Side-chain replacements in a minibinder against a Shewanella gelidii DUF2489 protein

A glutamate in an acidic loop was the most distinctive residue of this site, with both basic and acidic side chains of the starting binder gathered around it. It belongs to the DUF2489 domain-containing protein of Shewanella gelidii, and the sequence used here may be just one domain of that protein. Nearby, the target's helices offered methionines and leucines among more charged residues.

Target sequence: MTSYAAYLLFKLKKQNMAQKQEQQRQSKLQQQKRNAIYADIRYIAQAMIDDRCELSEGVMRIAKLFEQAAMAEHVQTEYPGIFAHFAVIEHHPIMNARKQLDKQARMKLDLKRMKSESKLEQSILEDAKKLIDFNNKIH

The starting design was a helical minibinder of 92 residues that met the target through helix 2, helix 3 and a C-terminal loop.

Starting sequence: MSEEEELMEALWRLMQRVKKRLREMRRRRLKRRRRSRLERLFRRLRRAYRAFAPSGDDDDREVLRRVIERLRRRLRLMDSDDEEKKPLDYLW

Co-folded model of the target and the binder:
Amino acid sequence: MTSYAAYLLFKLKKQNMAQKQEQQRQSKLQQQKRNAIYADIRYIAQAMIDDRCELSEGVMRIAKLFEQAAMAEHVQTEYPGIFAHFAVIEHHPIMNARKQLDKQARMKLDLKRMKSESKLEQSILEDAKKLIDFNNKIH
Amino acid sequence: MSEEEELMEALWRLMQRVKKRLREMRRRRLKRRRRSRLERLFRRLRRAYRAFAPSGDDDDREVLRRVIERLRRRLRLMDSDDEEKKPLDYLW
């Protein structure tokens, strides 16, 4: 084996190690992001149970967190109350977009949200109770 | 007085009770965090009142009863717990 060939093999191995270290760093960052999402889901679920959070607020935020974790399709059958209510409210304008609605449109959407929230209240709270220790039970 | 009118009056009385507490808290300059929670509760009561005021549907009556019960419970919990660590109600 020539000295130049040995040099090239060493250089390639060094590049492969650097690439592997970067892949490990990225994997740890992704796991940290997922763990933060899971912690937020548990916190919101507990607040819903404790009546510190409106159920529609909790449903919207938990469903969005599942979407951020790329899990929404996987968990829809496990949390049917949350995702049934989310289907009703997910496209309702919120925050500034809600303020731009005329008054009657805003009131009609508020009524629809409150009706769905009331009809699904028990199912949503059952789902929240399952979510308070979320992360240890994902398959 | 119909059951729906009784429920709307109960909701209005809850609104006045919370409004009175907000005035008292402002006068006494009590905790801003607890005052902010009560302000959010007042807004939710007012929104429920406006949304159900034109309603006469029997299905709406049961919904209104459950909304009132939940808001009463929320107010009672605020009386026993002065701390909210992370604000959660801001989308609506």

Every complex described here was modelled, and every outcome is a prediction from those models rather than a measurement. Each design was made from, and compared with, the best one so far, called the baseline. Replacements were always in the binder.

The first design carried L64M in helix 3, where the leucine had no lasting contact with the target. The modelled interaction got weaker. The methionine made no steady contact either, although the neighbouring V63 now touched target M114. These contacts do not explain the loss.

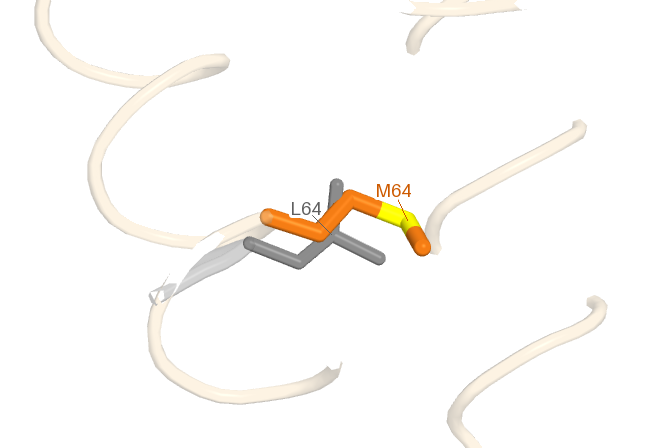
L64M with no target residue near enough to draw; close-ups show the old side chain in gray, the new one in orange and any target residues in blue. Throughout, dashed lines are the polar contacts of just the one model drawn; the discussion ignores those that don't recur across predictions.

V18L enlarged a helix 1 valine that also lay clear of the target. This weakened the modelled interaction. The leucine stayed out of contact, but the binder shifted: its E9 and W12 reached target M107, and its R44 lost a salt bridge to target E54. The extra bulk may have altered how the binder's helices fit together.

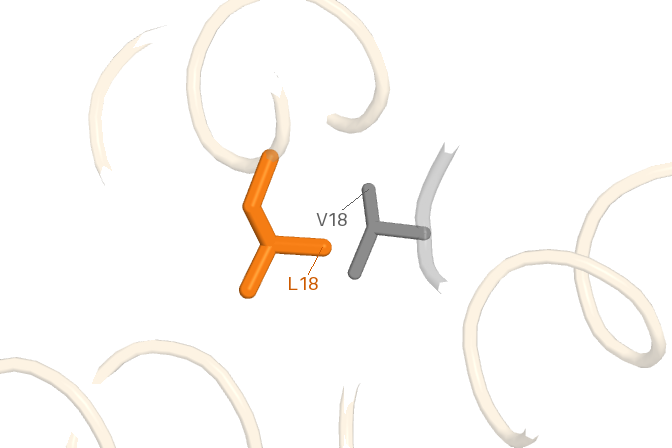
V18L, with the old binder laid onto the new pose and no target residue in range.

In helix 2, R44Y replaced the arginine that paired with target E54 while sitting near the like charge of target R113. The modelled interaction became far weaker. The binder could no longer be placed reliably, so there were no new contacts to read. A rigid, neutral ring probably suited this charged spot poorly.

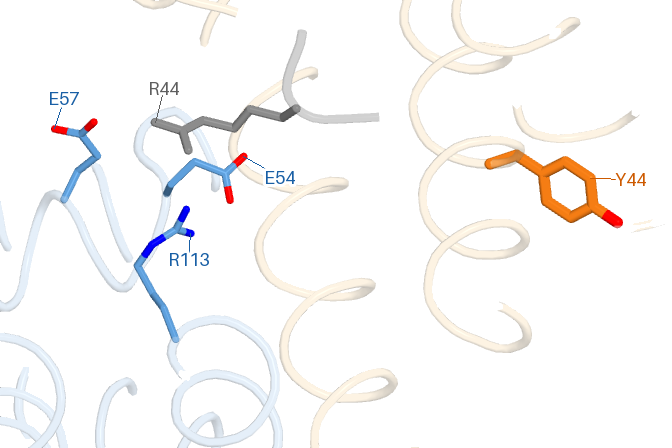
R44Y laid onto the earlier design's pose, with target E54, E57 and R113.

Y90N and W92F came together in the terminal loop. Y90 had touched target M95 and made a backbone hydrogen bond to E57, while W92 had nestled among target S56, E57, M60, I89, I94, R98 and R113. The result was a weaker modelled interaction, with no dependable binding geometry. Phenylalanine may be too small to fill the tryptophan's place, but either replacement could have been responsible.

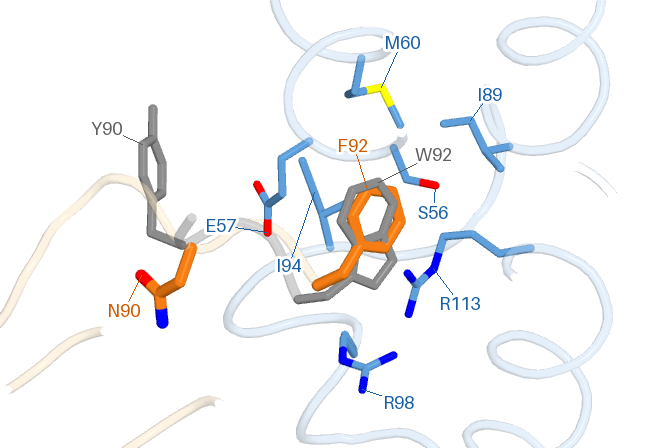
W92F and Y90N, with target S56, E57, M60, I89, I94, R98 and R113.

L91I moved the branch point of a side chain that lay against target E57, M60, I94 and M95. The modelled interaction was about as strong as before, and the baseline stayed. Isoleucine kept those neighbours and the backbone hydrogen bonds to E57 and M95, suggesting that either aliphatic shape fit. Binder R73 and R74 lost salt bridges without an evident net cost.

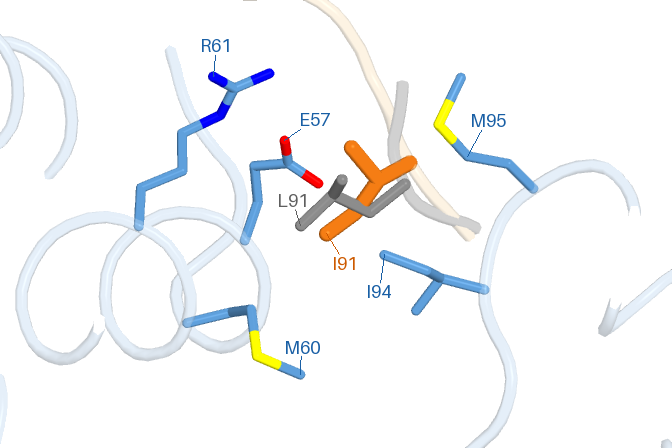
L91I, with target E57, M60, R61, I94 and M95.

The next design combined R44E, reversing the charge beside target E54 and R113, with A51I, enlarging an alanine that touched target L111. The strength of the modelled interaction hardly changed, and the pair was not kept. I51 spread across target M107, D110, L111 and M114, while E44 sat against the like charge of E54. Added packing may have offset repulsion, though the effects were not separated.

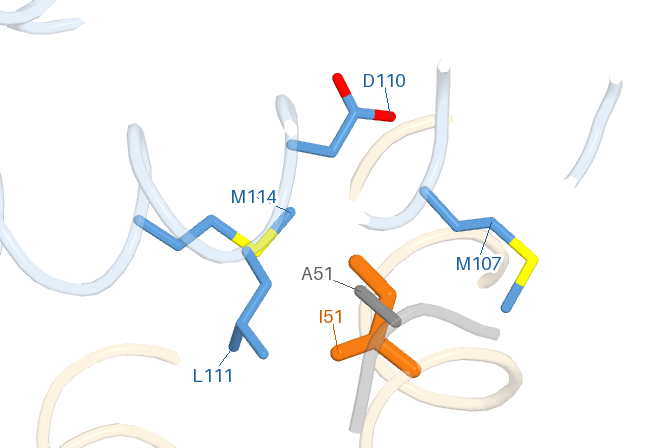
A51I, with target M107, D110, L111 and M114.

R66M and D89T each removed a charge. R66 had hydrogen-bonded to the backbone of target S118, and D89 to the backbone of target E54, despite lying close to the acidic side chains of E54 and E57. The modelled interaction weakened, and the binder's position became uncertain. Losing those hydrogen bonds may have cost more than any relief from repulsion.

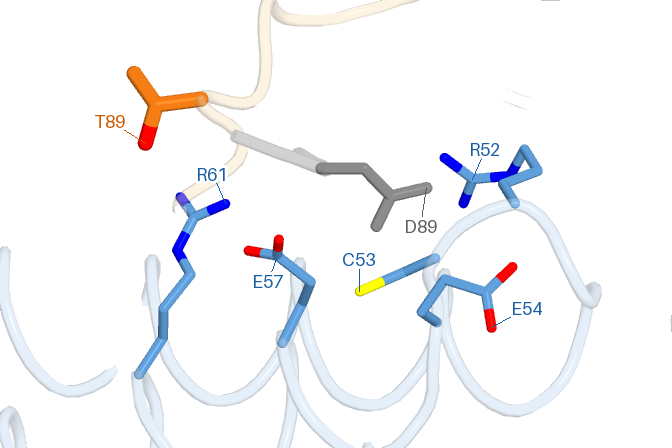
D89T laid onto the earlier design's pose, with target R52, C53, E54, E57 and R61.

F52I took away an aromatic ring resting on target L111, and the accompanying D89N neutralized the aspartate beside target C53, E54 and E57. Together they made the modelled interaction much weaker. No trustworthy arrangement emerged, so the loss could have come from the ring, the carboxylate or both.

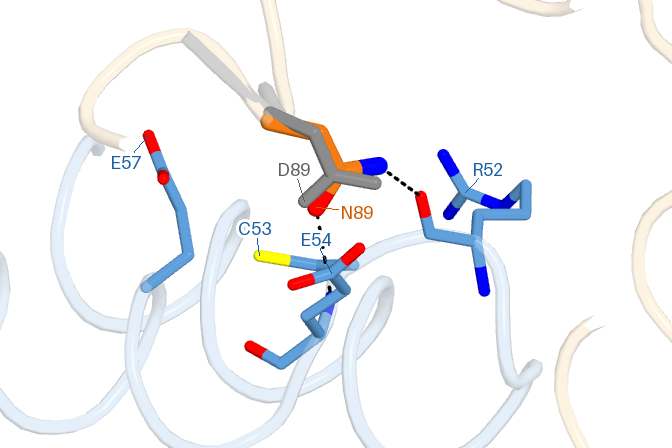
D89N, with target R52, C53, E54 and E57.

R44E was then paired with L91I, changing the arginine near target E54 and R113 and the leucine against target E57, M60, I94 and M95. The modelled interaction got stronger, and this design became the baseline. E44 remained near E54 but now formed a salt bridge with target R113. I91 touched M60 and kept its backbone bond to M95. Turning repulsion from R113 into attraction is a plausible reason, since L91I alone had made little difference. However, R44E had not formed that bridge alongside A51I, so the benefit seemed to depend on the combination.

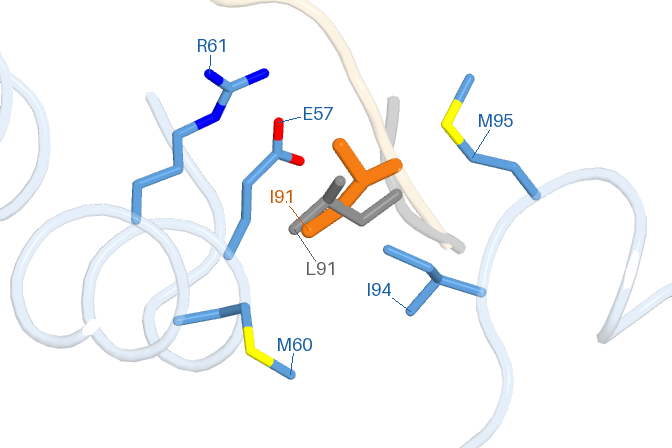
L91I in the design that also carried R44E, with target E57, M60, R61, I94 and M95.

On this baseline, F52L and Y90N replaced a phenylalanine lying against target L111 and M114 and a tyrosine that only grazed target E54 and E57. A far weaker modelled interaction followed, without a reliable placement of the binder. F52 had the more substantial contacts to lose, but the pair could not show which ring mattered.

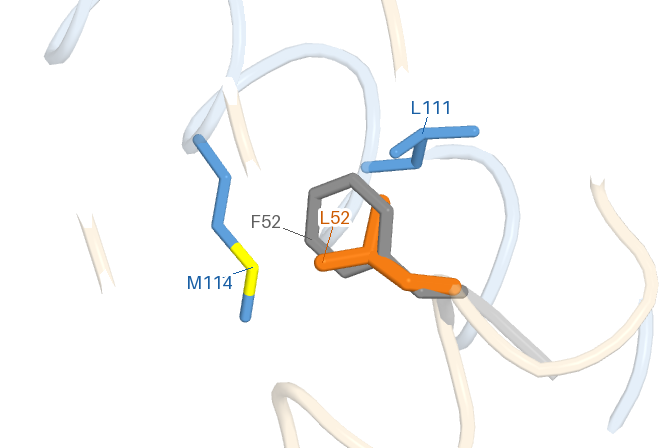
F52L, with target L111 and M114.

R66Y and R70Q changed adjacent turns of helix 3. R66 now only brushed target S118, whereas R70 formed salt bridges with target D51 and E121 and leaned on L55. The modelled interaction weakened sharply, and the complex was too uncertain to interpret. Glutamine cannot form those salt bridges, which may explain it, although the tyrosine could also have fitted badly.

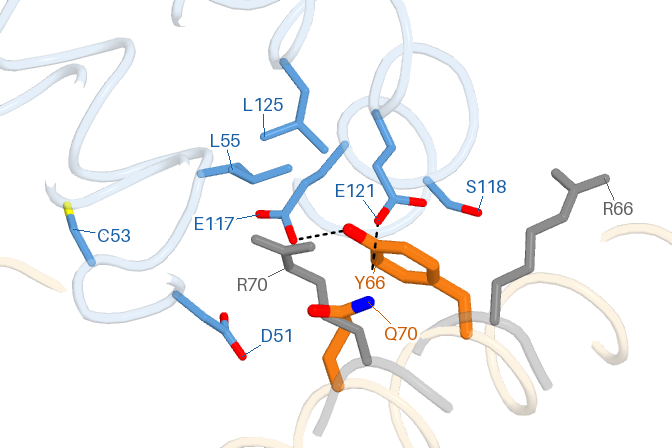
R70Q and R66Y, with target D51, C53, L55, E117, S118, E121 and L125.

Another design put R66H at that light contact with target S118 and added K85R, where the lysine lay against the like-charged target R52. This strengthened the modelled interaction, and both replacements were carried forward. H66 settled against S118 and hydrogen-bonded to it, while R85 behaved much as the lysine had. The contacts suggest that a compact, polar ring suited the serine, but neither replacement was tested alone.

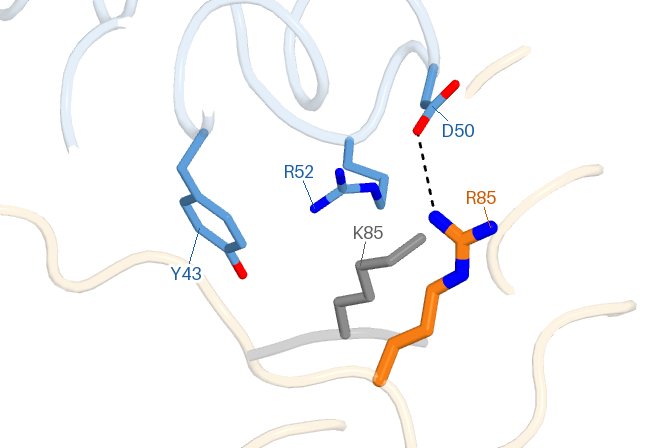
K85R, with target Y43, D50 and R52.

Further along helix 3, L77K replaced a leucine that touched target D51. The modelled interaction grew stronger, and K77 joined the baseline. The lysine lay against both D50 and D51 of the target. No salt bridge appeared, but a flexible chain with a positive tip probably suited these aspartates better than a purely hydrophobic one.

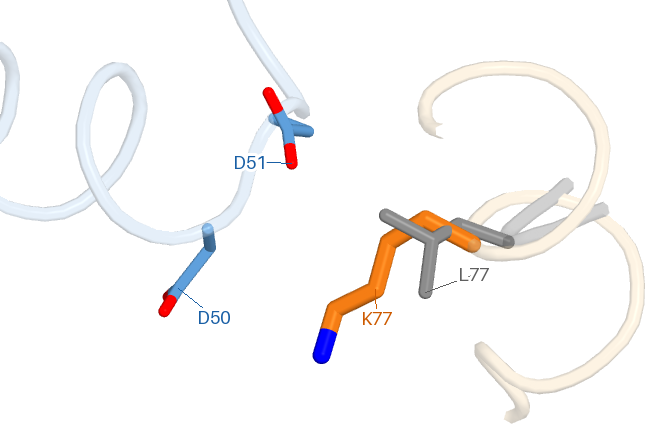
L77K, with target D50 and D51.

R40H and V67P altered marginal contacts, the helix 2 arginine with target E54 and the helix 3 valine with target M114. The modelled interaction came out far weaker. Neither new residue held a contact, and the binder moved, bringing its E9 and W12 to target K103 and breaking the bridge from E44 to target R113. Proline lacks the backbone NH that a helix needs, so distortion of helix 3 is a likely cause, though R40H may have contributed.

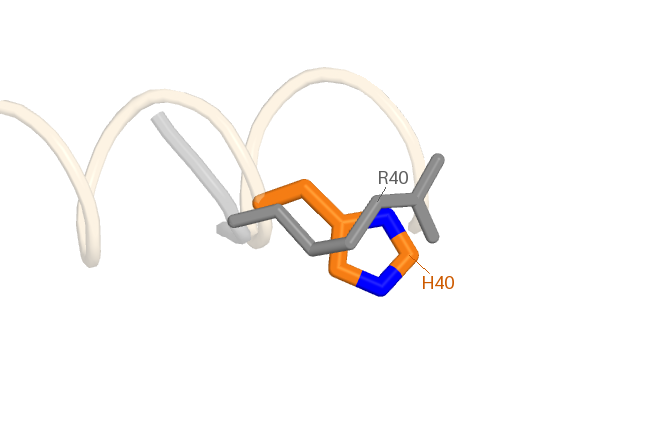
R40H, with the old binder laid onto the new pose and no target residue near enough to draw.

R46E reversed a charge that had no steady target partner, while R74K shortened a side chain salt-bridged to target E54. With both in place, the modelled interaction was weaker. E46 remained out of contact, and K74 touched target D51 instead of E54. Binder R47 took up a bridge to E54, and E44 lost its own to target R113. Lysine may have lacked the reach to hold the original network together, although the new charge at 46 could also have disturbed it.

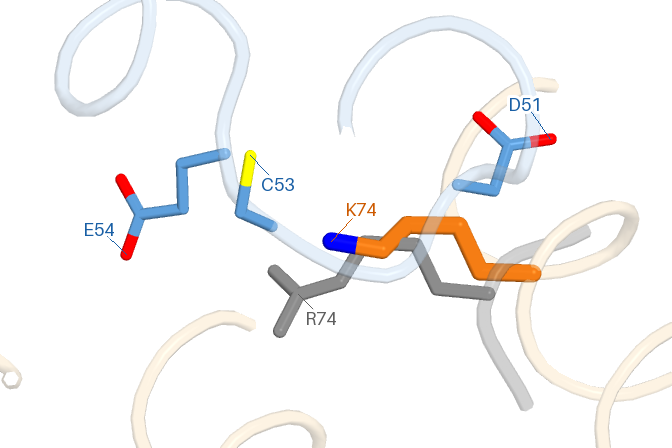
R74K, with target D51, C53 and E54.

Y90N was also tried alone, at the tyrosine that skimmed target E54 and E57. The modelled interaction lost strength. Asparagine made the same faint contacts, but elsewhere binder E44 lost its bridge to target R113, and binder R47 left target R98 and D110 for E54. The local contacts do not account for the result; perhaps the tyrosine helped shape the terminal loop.

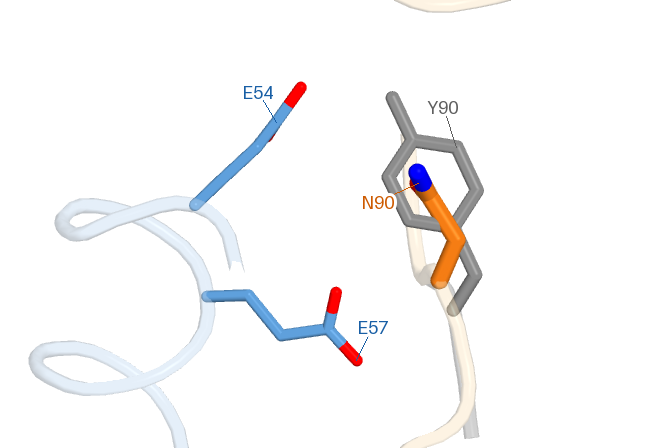
Y90N, with target E54 and E57.

F52V put a small branched side chain in place of the ring against target L111 and M114. The modelled interaction got much weaker, and no convincing placement was found. Valine was probably too short to cover this hydrophobic patch.

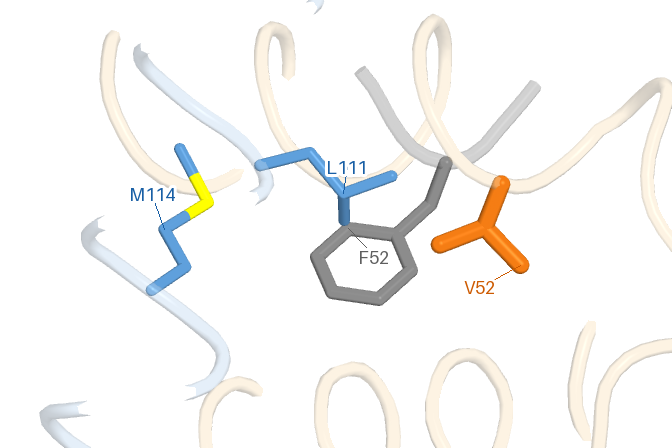
F52V, with target L111 and M114.

F52L, on its own, exchanged the same ring on target L111 and M114 for a longer aliphatic chain than valine. Again the modelled interaction was far weaker. Leucine retained L111 but missed M114, and binder P54 and R74 lost their contacts with target M107 and E54, respectively. Hydrophobicity alone was apparently not enough. Every design that removed this ring fared badly, which suggests that its size and flat shape mattered.

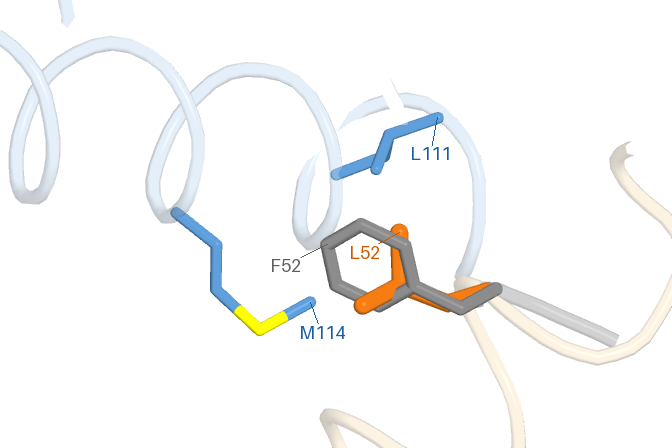
F52L as a single replacement, with target L111 and M114.

The best design was therefore the one carrying R44E, R66H, L77K, K85R and L91I. Its modelled interaction was far stronger than that of the starting design, and its interface was predicted with confidence.

Final sequence: MSEEEELMEALWRLMQRVKKRLREMRRRRLKRRRRSRLERLFRELRRAYRAFAPSGDDDDREVLRHVIERLRRRLRKMDSDDEERKPLDYIW

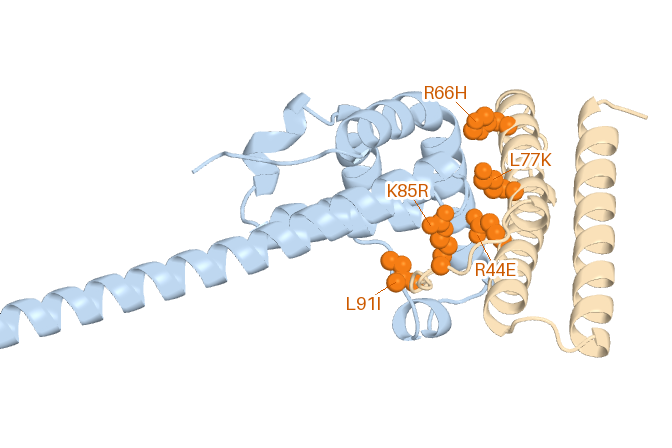
The whole final complex, with the target in pale blue, the binder in pale orange and the side chains that differ from the start as orange spheres.

For this target, the predictions favored hydrophobic anchors surrounded by well-matched charges. The clearest anchor was phenylalanine at binder position 52, spanning target L111 and M114. In the terminal loop, L88 lay on target Y43 and C53, leucine or isoleucine at 91 covered target M60, and W92 reached target S56, M60, I89 and R113. Position 88 was never varied, and 92 only in a pair, so the case for them rests mainly on contacts.

Along helix 3, the predictions favored positive side chains facing the target's acidic D50, D51, E54 and E121: arginines at 70, 73 and 74, and lysine at 77. They also favored glutamate at 44, facing target R113, and histidine at 66, bonding to target S118 and E121, although each was gained alongside another replacement. They argued against an aliphatic residue at 52, tyrosine at 44, asparagine in place of Y90 and, probably, proline within helix 3. Even mild replacements away from the interface, at 18 and 64, weakened the modelled interaction, so the predictions favored leaving those supporting residues as they were.